# Fitting a minibinder to a Brachyspira NYN domain

A surface that mixes oily and charged side chains poses a chemical problem: a binder must displace water without leaving polar groups stranded. Here that surface is a largely helical site on an NYN domain-containing protein from Brachyspira, and the binder is a 63-residue miniprotein.

Target sequence: MKKVFAYIDGFNSYHCLKSAIESQNSTLTNKNKWINYRKLISLFFDKNTDIDKIMFFSAIPYHVYKYDVNKRTDKINKHNAFYEILEKYCNIEVVNGRFGKKIVTDTCPNCNKQIKLKKHEEKETDVSLSINILYDALTIKELDTIVIISSDTDYIPIIKMILERTNKKIKMLFPINSLINKEFSKISNKNYSAKTIKERHIKLSQIPDKVVIDDIIYQTPYI

Starting binder: MSKEEEEVLEMVLYIFERLAPDQAKEFKKKASGFSAESLKEFIDVMDENPGSFSKLMEFIEEQ

Predicted structure:
Amino acid sequence: MKKVFAYIDGFNSYHCLKSAIESQNSTLTNKNKWINYRKLISLFFDKNTDIDKIMFFSAIPYHVYKYDVNKRTDKINKHNAFYEILEKYCNIEVVNGRFGKKIVTDTCPNCNKQIKLKKHEEKETDVSLSINILYDALTIKELDTIVIISSDTDYIPIIKMILERTNKKIKMLFPINSLINKEFSKISNKNYSAKTIKERHIKLSQIPDKVVIDDIIYQTPYI
Amino acid sequence: MSKEEEEVLEMVLYIFERLAPDQAKEFKKKASGFSAESLKEFIDVMDENPGSFSKLMEFIEEQ
Repeated sequence: MKKVFAYIDGFNSYHCLKSAIESQNSTLTNKNKWINYRKLISLFFDKNTDIDKIMFFSAIPYHVYKYDVNKRTDKINKHNAFYEILEKYCNIEVVNGRFGKKIVTDTCPNCNKQIKLKKHEEKETDVSLSINILYDALTIKELDTIVIISSDTDYIPIIKMILERTNKKIKMLFPINSLINKEFSKISNKNYSAKTIKERHIKLSQIPDKVVIDDIIYQTPYI
Repeated sequence: MSKEEEEVLEMVLYIFERLAPDQAKEFKKKASGFSAESLKEFIDVMDENPGSFSKLMEFIEEQ
């Protein structure tokens, strides 16, 4: 079986999905934010693939909601619920999401050190995503294909580097409604391919509204 | 000293130069002085803390 790892730019993906939901011709609603990314990625592969490690990189932009405490709390709770169901139901590792709040309250003798560490990770999430891809590509011999879900051109250098230095395949999955820079089409390599996530892929990859895991009920926060 | 280990360091420096240029200058300066032992310690940090930007910066600041 071909081993596949996936790396999701959660902030870029969320932004694109929100834009798609708000577009005049979309059939998507807020309910469609409840996405099983493991299932979504599987739609682009055949049955001879092992979609193994999936990492979801995101941060909650707390400052965007600063003027309405109730709205800010509601948005944070929805993001945290989504991160939790990705981990518990989809077996997806979430990075820089909910941990920022936990570490702020869980300080060691040097509280400033831990708070600074989390601020660094939030500011440098694109570096962290790129390093995770690079490290896995260079050290995991059985890894066949690397999936990147983003439309951000900042990832083009690492794509080219991996294609030049390894025999591994890279599949770009551009988020729904994303503006795709022409620089991606200039990548010419037999191991590079790109597809765009469409409404049908999102609709086919929904997490059930209610999920029970180990007698704990997880309910979608999206109405 | 493994060629693979040196390649990982070079690629990480390349990423920092493009995505985190303010931090890359100090990283590159310190990395140019890495002994074989410091390179192995860098790889150990990568193994123990996959992709952790903050752990990498802690390691570099200590060098």

All structures and binding changes below come from computation, and none has been measured. Each step makes its substitutions in the best design so far and is judged against it.

## Step 1: Pro50 to Lys

The starting binder has no reliable placement on the target, so its loop residue Pro50 has no assignable contacts. What does lysine do here?

Predicted affinity rises sharply, and the substitution is kept. Lys50 forms a salt bridge with target Glu93, and its backbone hydrogen-bonds to Ser128 and Asn132. Both features probably anchor the loop, since proline offers neither a charge nor a backbone NH.

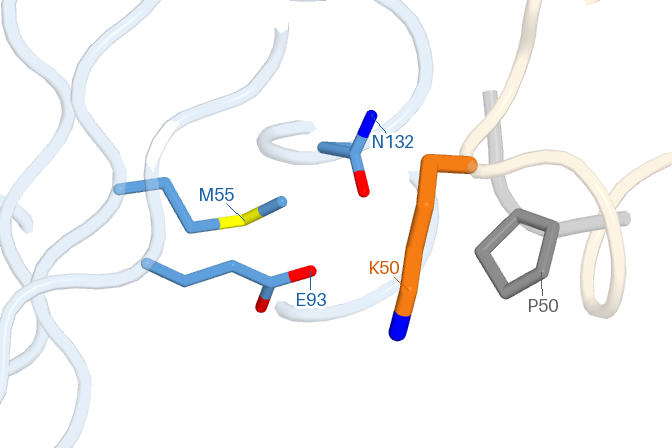
Pro50 (gray) to Lys (orange), with target Met55, Glu93 and Asn132 in blue. Each close-up shows one of several predicted models, with close polar atoms joined by dashes; the text goes by what most predictions agree on, which may be fewer bonds.

## Step 2: Lys55 to Asp

Lys55, in binder helix 4, has no lasting contact with the target. Does reversing its charge matter?

The substitution is predicted to be very harmful and is dropped. Asp55 also lacks a partner, but binder Met11 shifts, and hydrogen bonds to target Ser128 and Glu124 disappear. Repulsion from Glu124 may contribute.

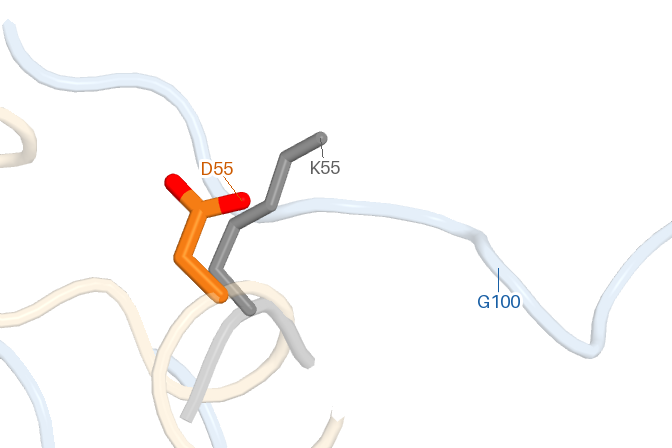
Lys55 to Asp, with target Gly100.

## Step 3: Asp47 to Glu

Asp47, in binder helix 3, makes no consistent target contact. What comes of lengthening it by one carbon?

Predicted affinity increases, and Glu47 is carried forward. It lies against target Tyr135 and hydrogen-bonds to it, presumably thanks to the extra reach.

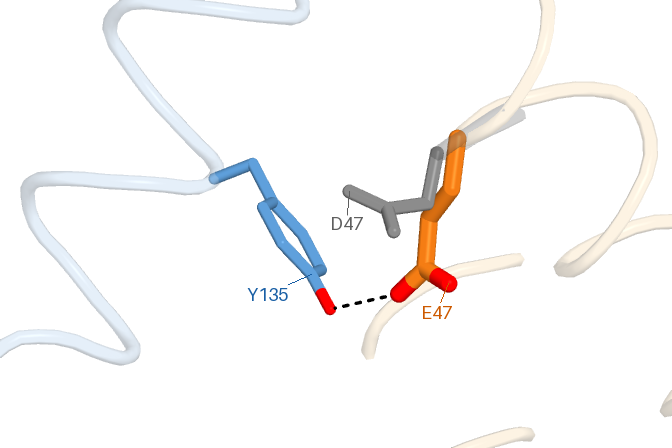
Asp47 to Glu, with target Tyr135.

## Step 4: Arg18 to Lys, Leu19 to Ile, Gly51 to His, Glu61 to Gln

Binder Arg18 rests on target Pro157, and Leu19 on Asp126, Val127 and Asp154. Binder Gly51 grazes Val127, Ser128, Ile131 and Asn132, while Glu61 has no regular partner. How do these substitutions fare together?

The variant greatly underperforms in silico and is discarded. It has no reliable placement. Histidine may crowd the loop, or isoleucine may fit less well than leucine, but their effects cannot be separated.

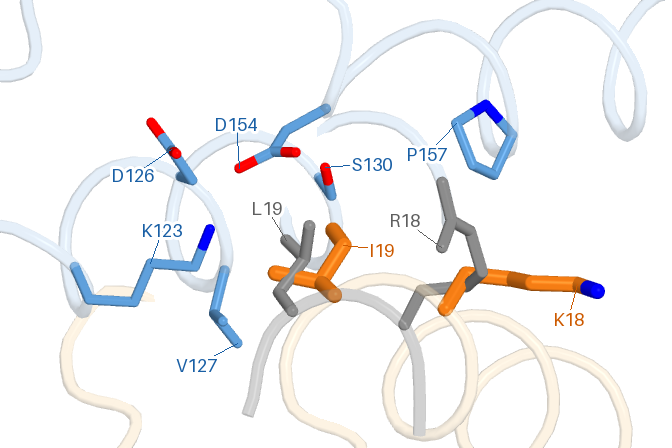
Leu19 to Ile and Arg18 to Lys, with target Asp126, Val127, Asp154 and Pro157.

## Step 5: Met1 to Ser, Met11 to Ala, Tyr14 to Phe, Glu62 to Lys

In binder helix 1, Met11 touches target Leu134, Tyr135 and Leu138, and Tyr14 touches Pro157 and Met161. Binder Met1 and Glu62 lack stable contacts. What does this set do?

Predicted affinity rises, and all four are kept. Ala11 retains only Leu134, while Phe14 adds Ile158. Binder Glu4 and Glu7 now reach Thr139 and Leu138, although hydrogen bonds to target Glu124 are lost. Less bulk and polarity may seat the helix better on this oily patch, but no single substitution can take the credit.

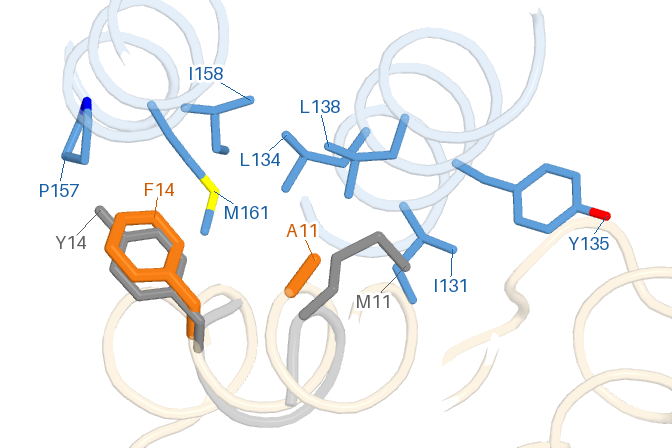
Tyr14 to Phe and Met11 to Ala, with target Leu134, Pro157, Ile158 and Met161.

## Step 6: Met46 to Ile

Met46, in binder helix 3, lies against target Ile131 and Tyr135. What changes with a branched side chain?

Predicted affinity holds about level, so methionine stays. Ile46 keeps Tyr135 but loses Ile131, and the backbone hydrogen bonding to target Ser128 moves from Lys50 to Gly51 and Phe53, perhaps compensating.

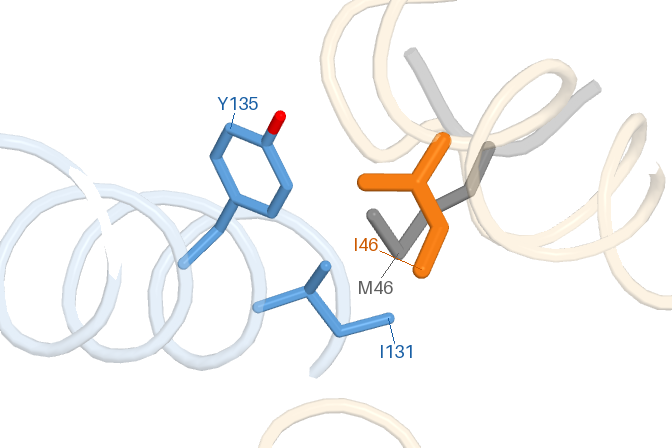
Met46 to Ile, with target Ile131 and Tyr135.

## Step 7: Glu4 to Lys

Glu4, early in binder helix 1, touches target Thr139. Does the sign of its charge matter?

The reversal is predicted to be harmless but is not adopted. Lys4 still touches Thr139 and adds a hydrogen bond to the backbone of target Leu138, possibly too exposed to water to be worth much.

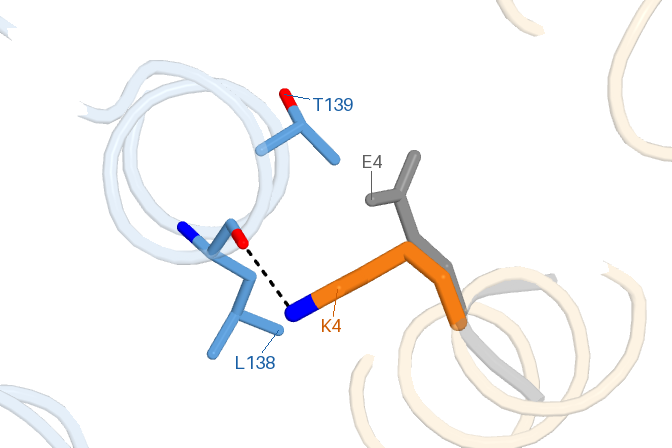
Glu4 to Lys, with target Leu138 and Thr139.

## Step 8: Ile15 to Lys

Ile15, in binder helix 1, sits among target Val127, Ser130, Ile131 and Leu134. How does lysine fare there?

Predicted affinity falls steeply, and isoleucine stays. No dependable bound arrangement remains, probably because burying a charge among mostly nonpolar neighbors is costly.

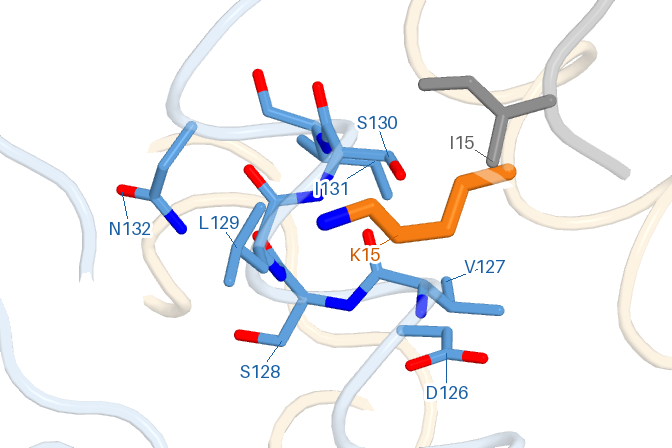
Ile15 to Lys, overlaid on the earlier design's pose, with target Val127, Ser130 and Ile131.

## Step 9: Val12 to Tyr

Val12, also in helix 1, contacts target Ile131. What does an aromatic ring bring?

The variant underperforms badly in silico and is set aside. Tyr12 still meets Ile131, but despite gains elsewhere, binder Ile15 loses Val127 and Met46 loses Tyr135. The ring may wedge its neighbors out of position.

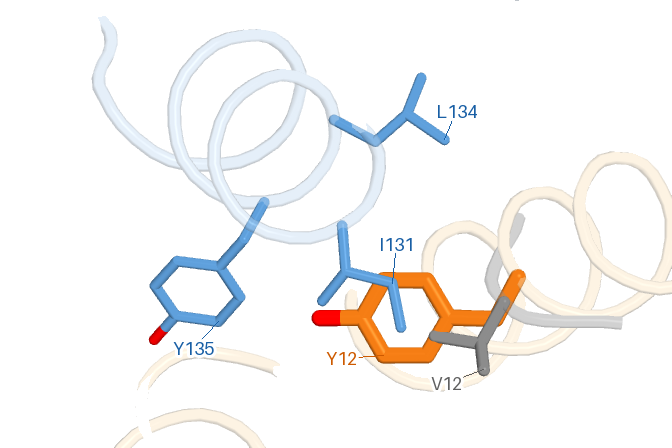
Val12 to Tyr, with target Ile131, Leu134 and Tyr135.

## Step 10: Glu4 to Asp, Met46 to Phe, Glu47 to Val, Ser54 to Lys

Binder Glu4 touches target Thr139, Met46 meets Ile131 and Tyr135, Glu47 hydrogen-bonds to Tyr135, and Ser54 brushes Arg98 and Glu124. What follows from replacing them all?

Predicted affinity decreases greatly, and none is kept. Phe46 and Val47 preserve their packing, but Asp4 and Lys54 lack steady partners, and binder Lys50 loses its bond to Ser128. Valine cannot hydrogen-bond to Tyr135, one plausible cause among several.

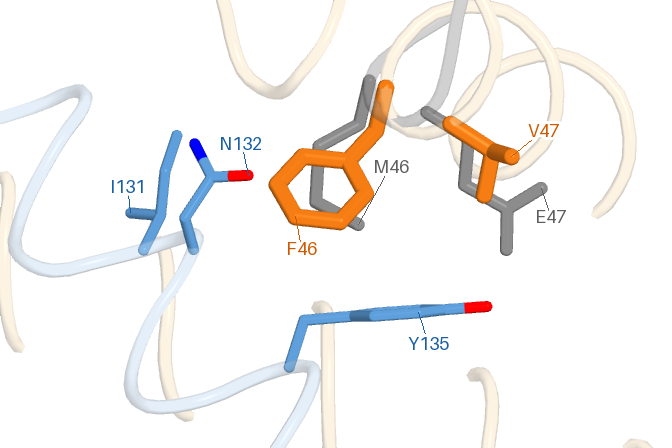
Met46 to Phe and Glu47 to Val, with target Ile131, Asn132 and Tyr135.

## Step 11: Ala11 to Phe, Phe14 to Tyr, Arg18 to Leu, Leu19 to Asn

Along binder helix 1, Ala11 meets target Leu134, Phe14 and Arg18 cover the area around Pro157, and Leu19 touches Asp126, Val127 and Asp154. How does this reshaped face perform?

The set is predicted to be very harmful and is rejected. The binder can no longer be placed with confidence. Bulk at position 11 or polarity at 19 could be responsible, though neither is tested alone here.

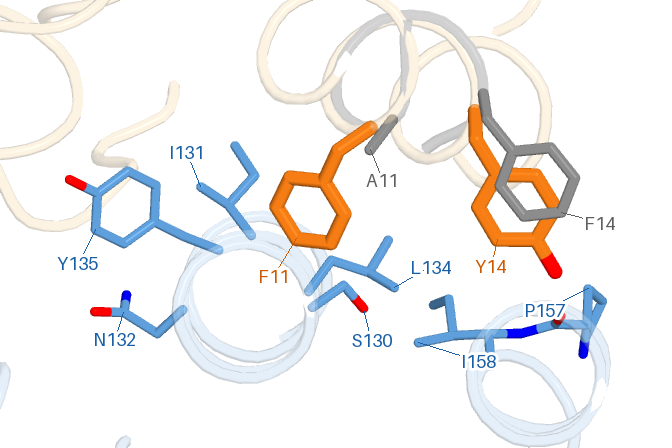
Ala11 to Phe and Phe14 to Tyr, overlaid on the earlier design's pose, with target Leu134, Pro157 and Ile158.

## Step 12: Lys50 to Leu

Binder Lys50 pairs with target Glu93, leans on Val95, and bonds through its backbone to Ser128 and Asn132. What happens with an uncharged side chain?

Predicted affinity falls sharply, so lysine remains. The variant has no convincing placement. Leucine also has a backbone NH, which suggests that lysine's advantage over proline depends on its side chain and salt bridge.

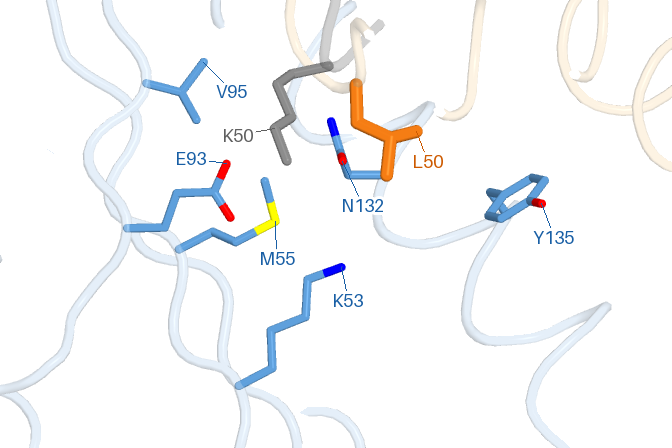
Lys50 to Leu, with target Glu93, Val95 and Asn132.

## Step 13: Ser54 to Glu

Ser54, in binder helix 4, skims target Arg98 and Glu124. What does an acid do here?

Predicted affinity is essentially unchanged, and serine stays. The backbones of Glu54 and Phe53 hydrogen-bond to target Glu124, but the new charge finds no salt bridge, which may explain the lack of gain.

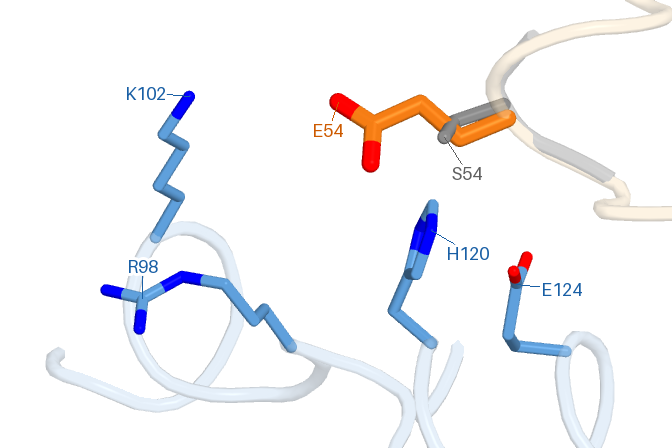
Ser54 to Glu, with target Arg98, Lys102, His120 and Glu124.

## Step 14: Glu7 to Asn, Val12 to Met, Gln23 to Asp, Met46 to Ile

Binder Glu7 touches target Leu138, Val12 meets Ile131, Gln23 in helix 2 grazes Lys123, and Met46 spans Ile131 and Tyr135. What is the net effect?

In silico, the variant roughly matches the best design so far and is not adopted. Asp23 gains a salt bridge to Lys123 and Met12 keeps Ile131, but Ile46 loses Ile131 and Asn7 only brushes Leu138. Gains and losses may cancel.

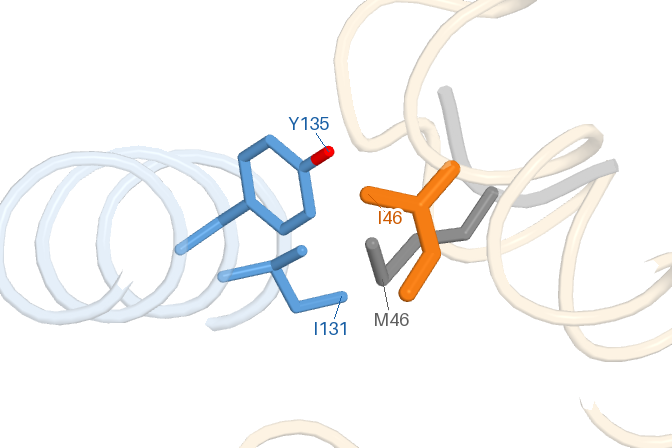
Met46 to Ile, with target Ile131 and Tyr135.

## Step 15: Ala36 to Ser

Ala36, in binder helix 3, has no persistent target contact. Does adding a hydroxyl matter?

The substitution is predicted to be harmless, and alanine stays. Ser36 likewise finds no partner, probably lying too far from the target to contribute.

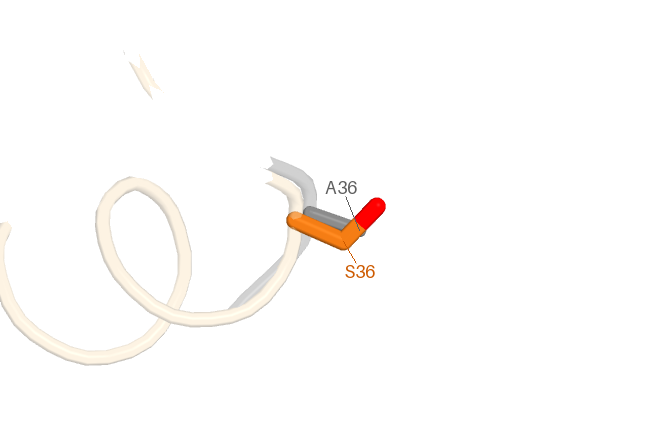
Ala36 to Ser, with no target residue near enough to draw.

## Step 16: Ala11 to Arg

Binder Ala11 rests against target Leu134. What about a long, charged side chain?

A large decrease in predicted affinity leaves alanine in place. No trustworthy complex emerges. Arginine probably crowds this nonpolar spot, and target Arg165 may repel it.

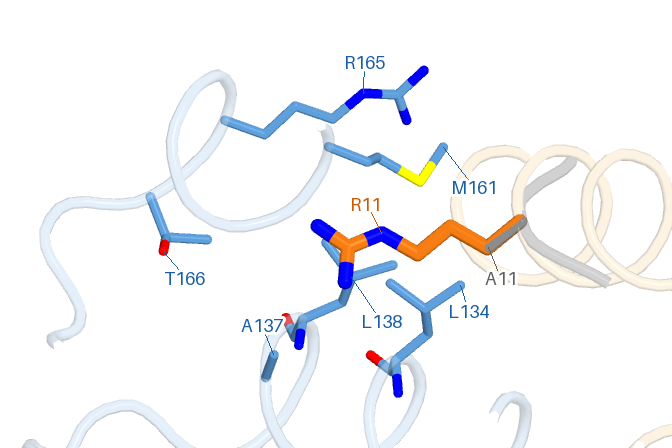
Ala11 to Arg, overlaid on the earlier design's pose, with target Leu134, Leu138, Met161 and Arg165.

## Step 17: Glu7 to Gln

Glu7, in binder helix 1, lies against target Leu138. What does removing its charge do?

Predicted affinity hardly moves, and glutamate is retained. Gln7 only skims Leu138, suggesting that neither the charge nor this contact matters much.

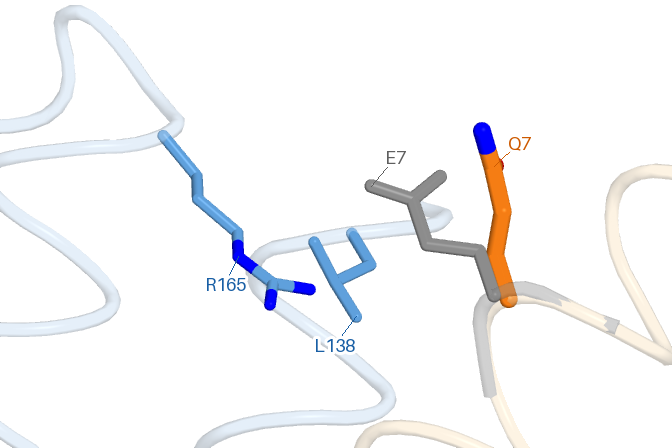
Glu7 to Gln, with target Leu138 and Arg165.

## What this target wants

The best design overall comes from step 5 and far outperforms the start in silico. It carries Pro50 to Lys, Asp47 to Glu, Met1 to Ser, Met11 to Ala, Tyr14 to Phe and Glu62 to Lys.

Final binder: SSKEEEEVLEAVLFIFERLAPDQAKEFKKKASGFSAESLKEFIDVMEENKGSFSKLMEFIEKQ

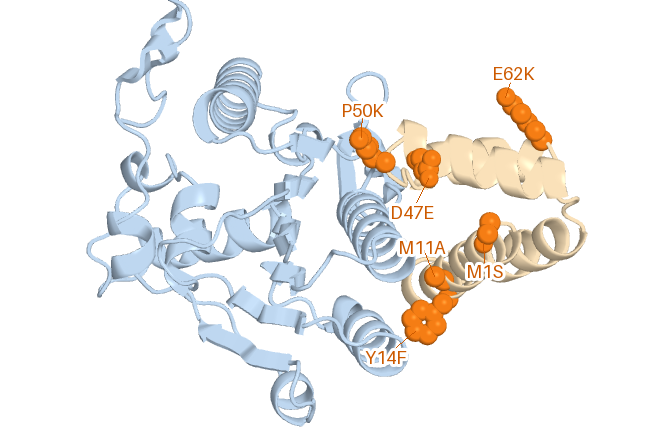
The final complex, with the target pale blue, the binder pale orange and the side chains that differ from the start as orange spheres.

The predictions favor a largely nonpolar face on binder helix 1: small Ala11 against target Leu134, aliphatic Val12, Ile15 and Leu19 along Ile131 and Val127, and aromatic Phe14 on Pro157, Ile158 and Met161. Binder Met46 and Phe53 extend the packing. They also favor polar anchors: lysine at binder position 50 for target Glu93, and glutamate at 47, long enough to reach Tyr135.

Binder positions 4, 7, 36, 46 and 54 tolerate the single substitutions tried. The predictions argue against lysine at 15, arginine at 11, tyrosine at 12, aspartate at 55 and giving up the lysine at 50.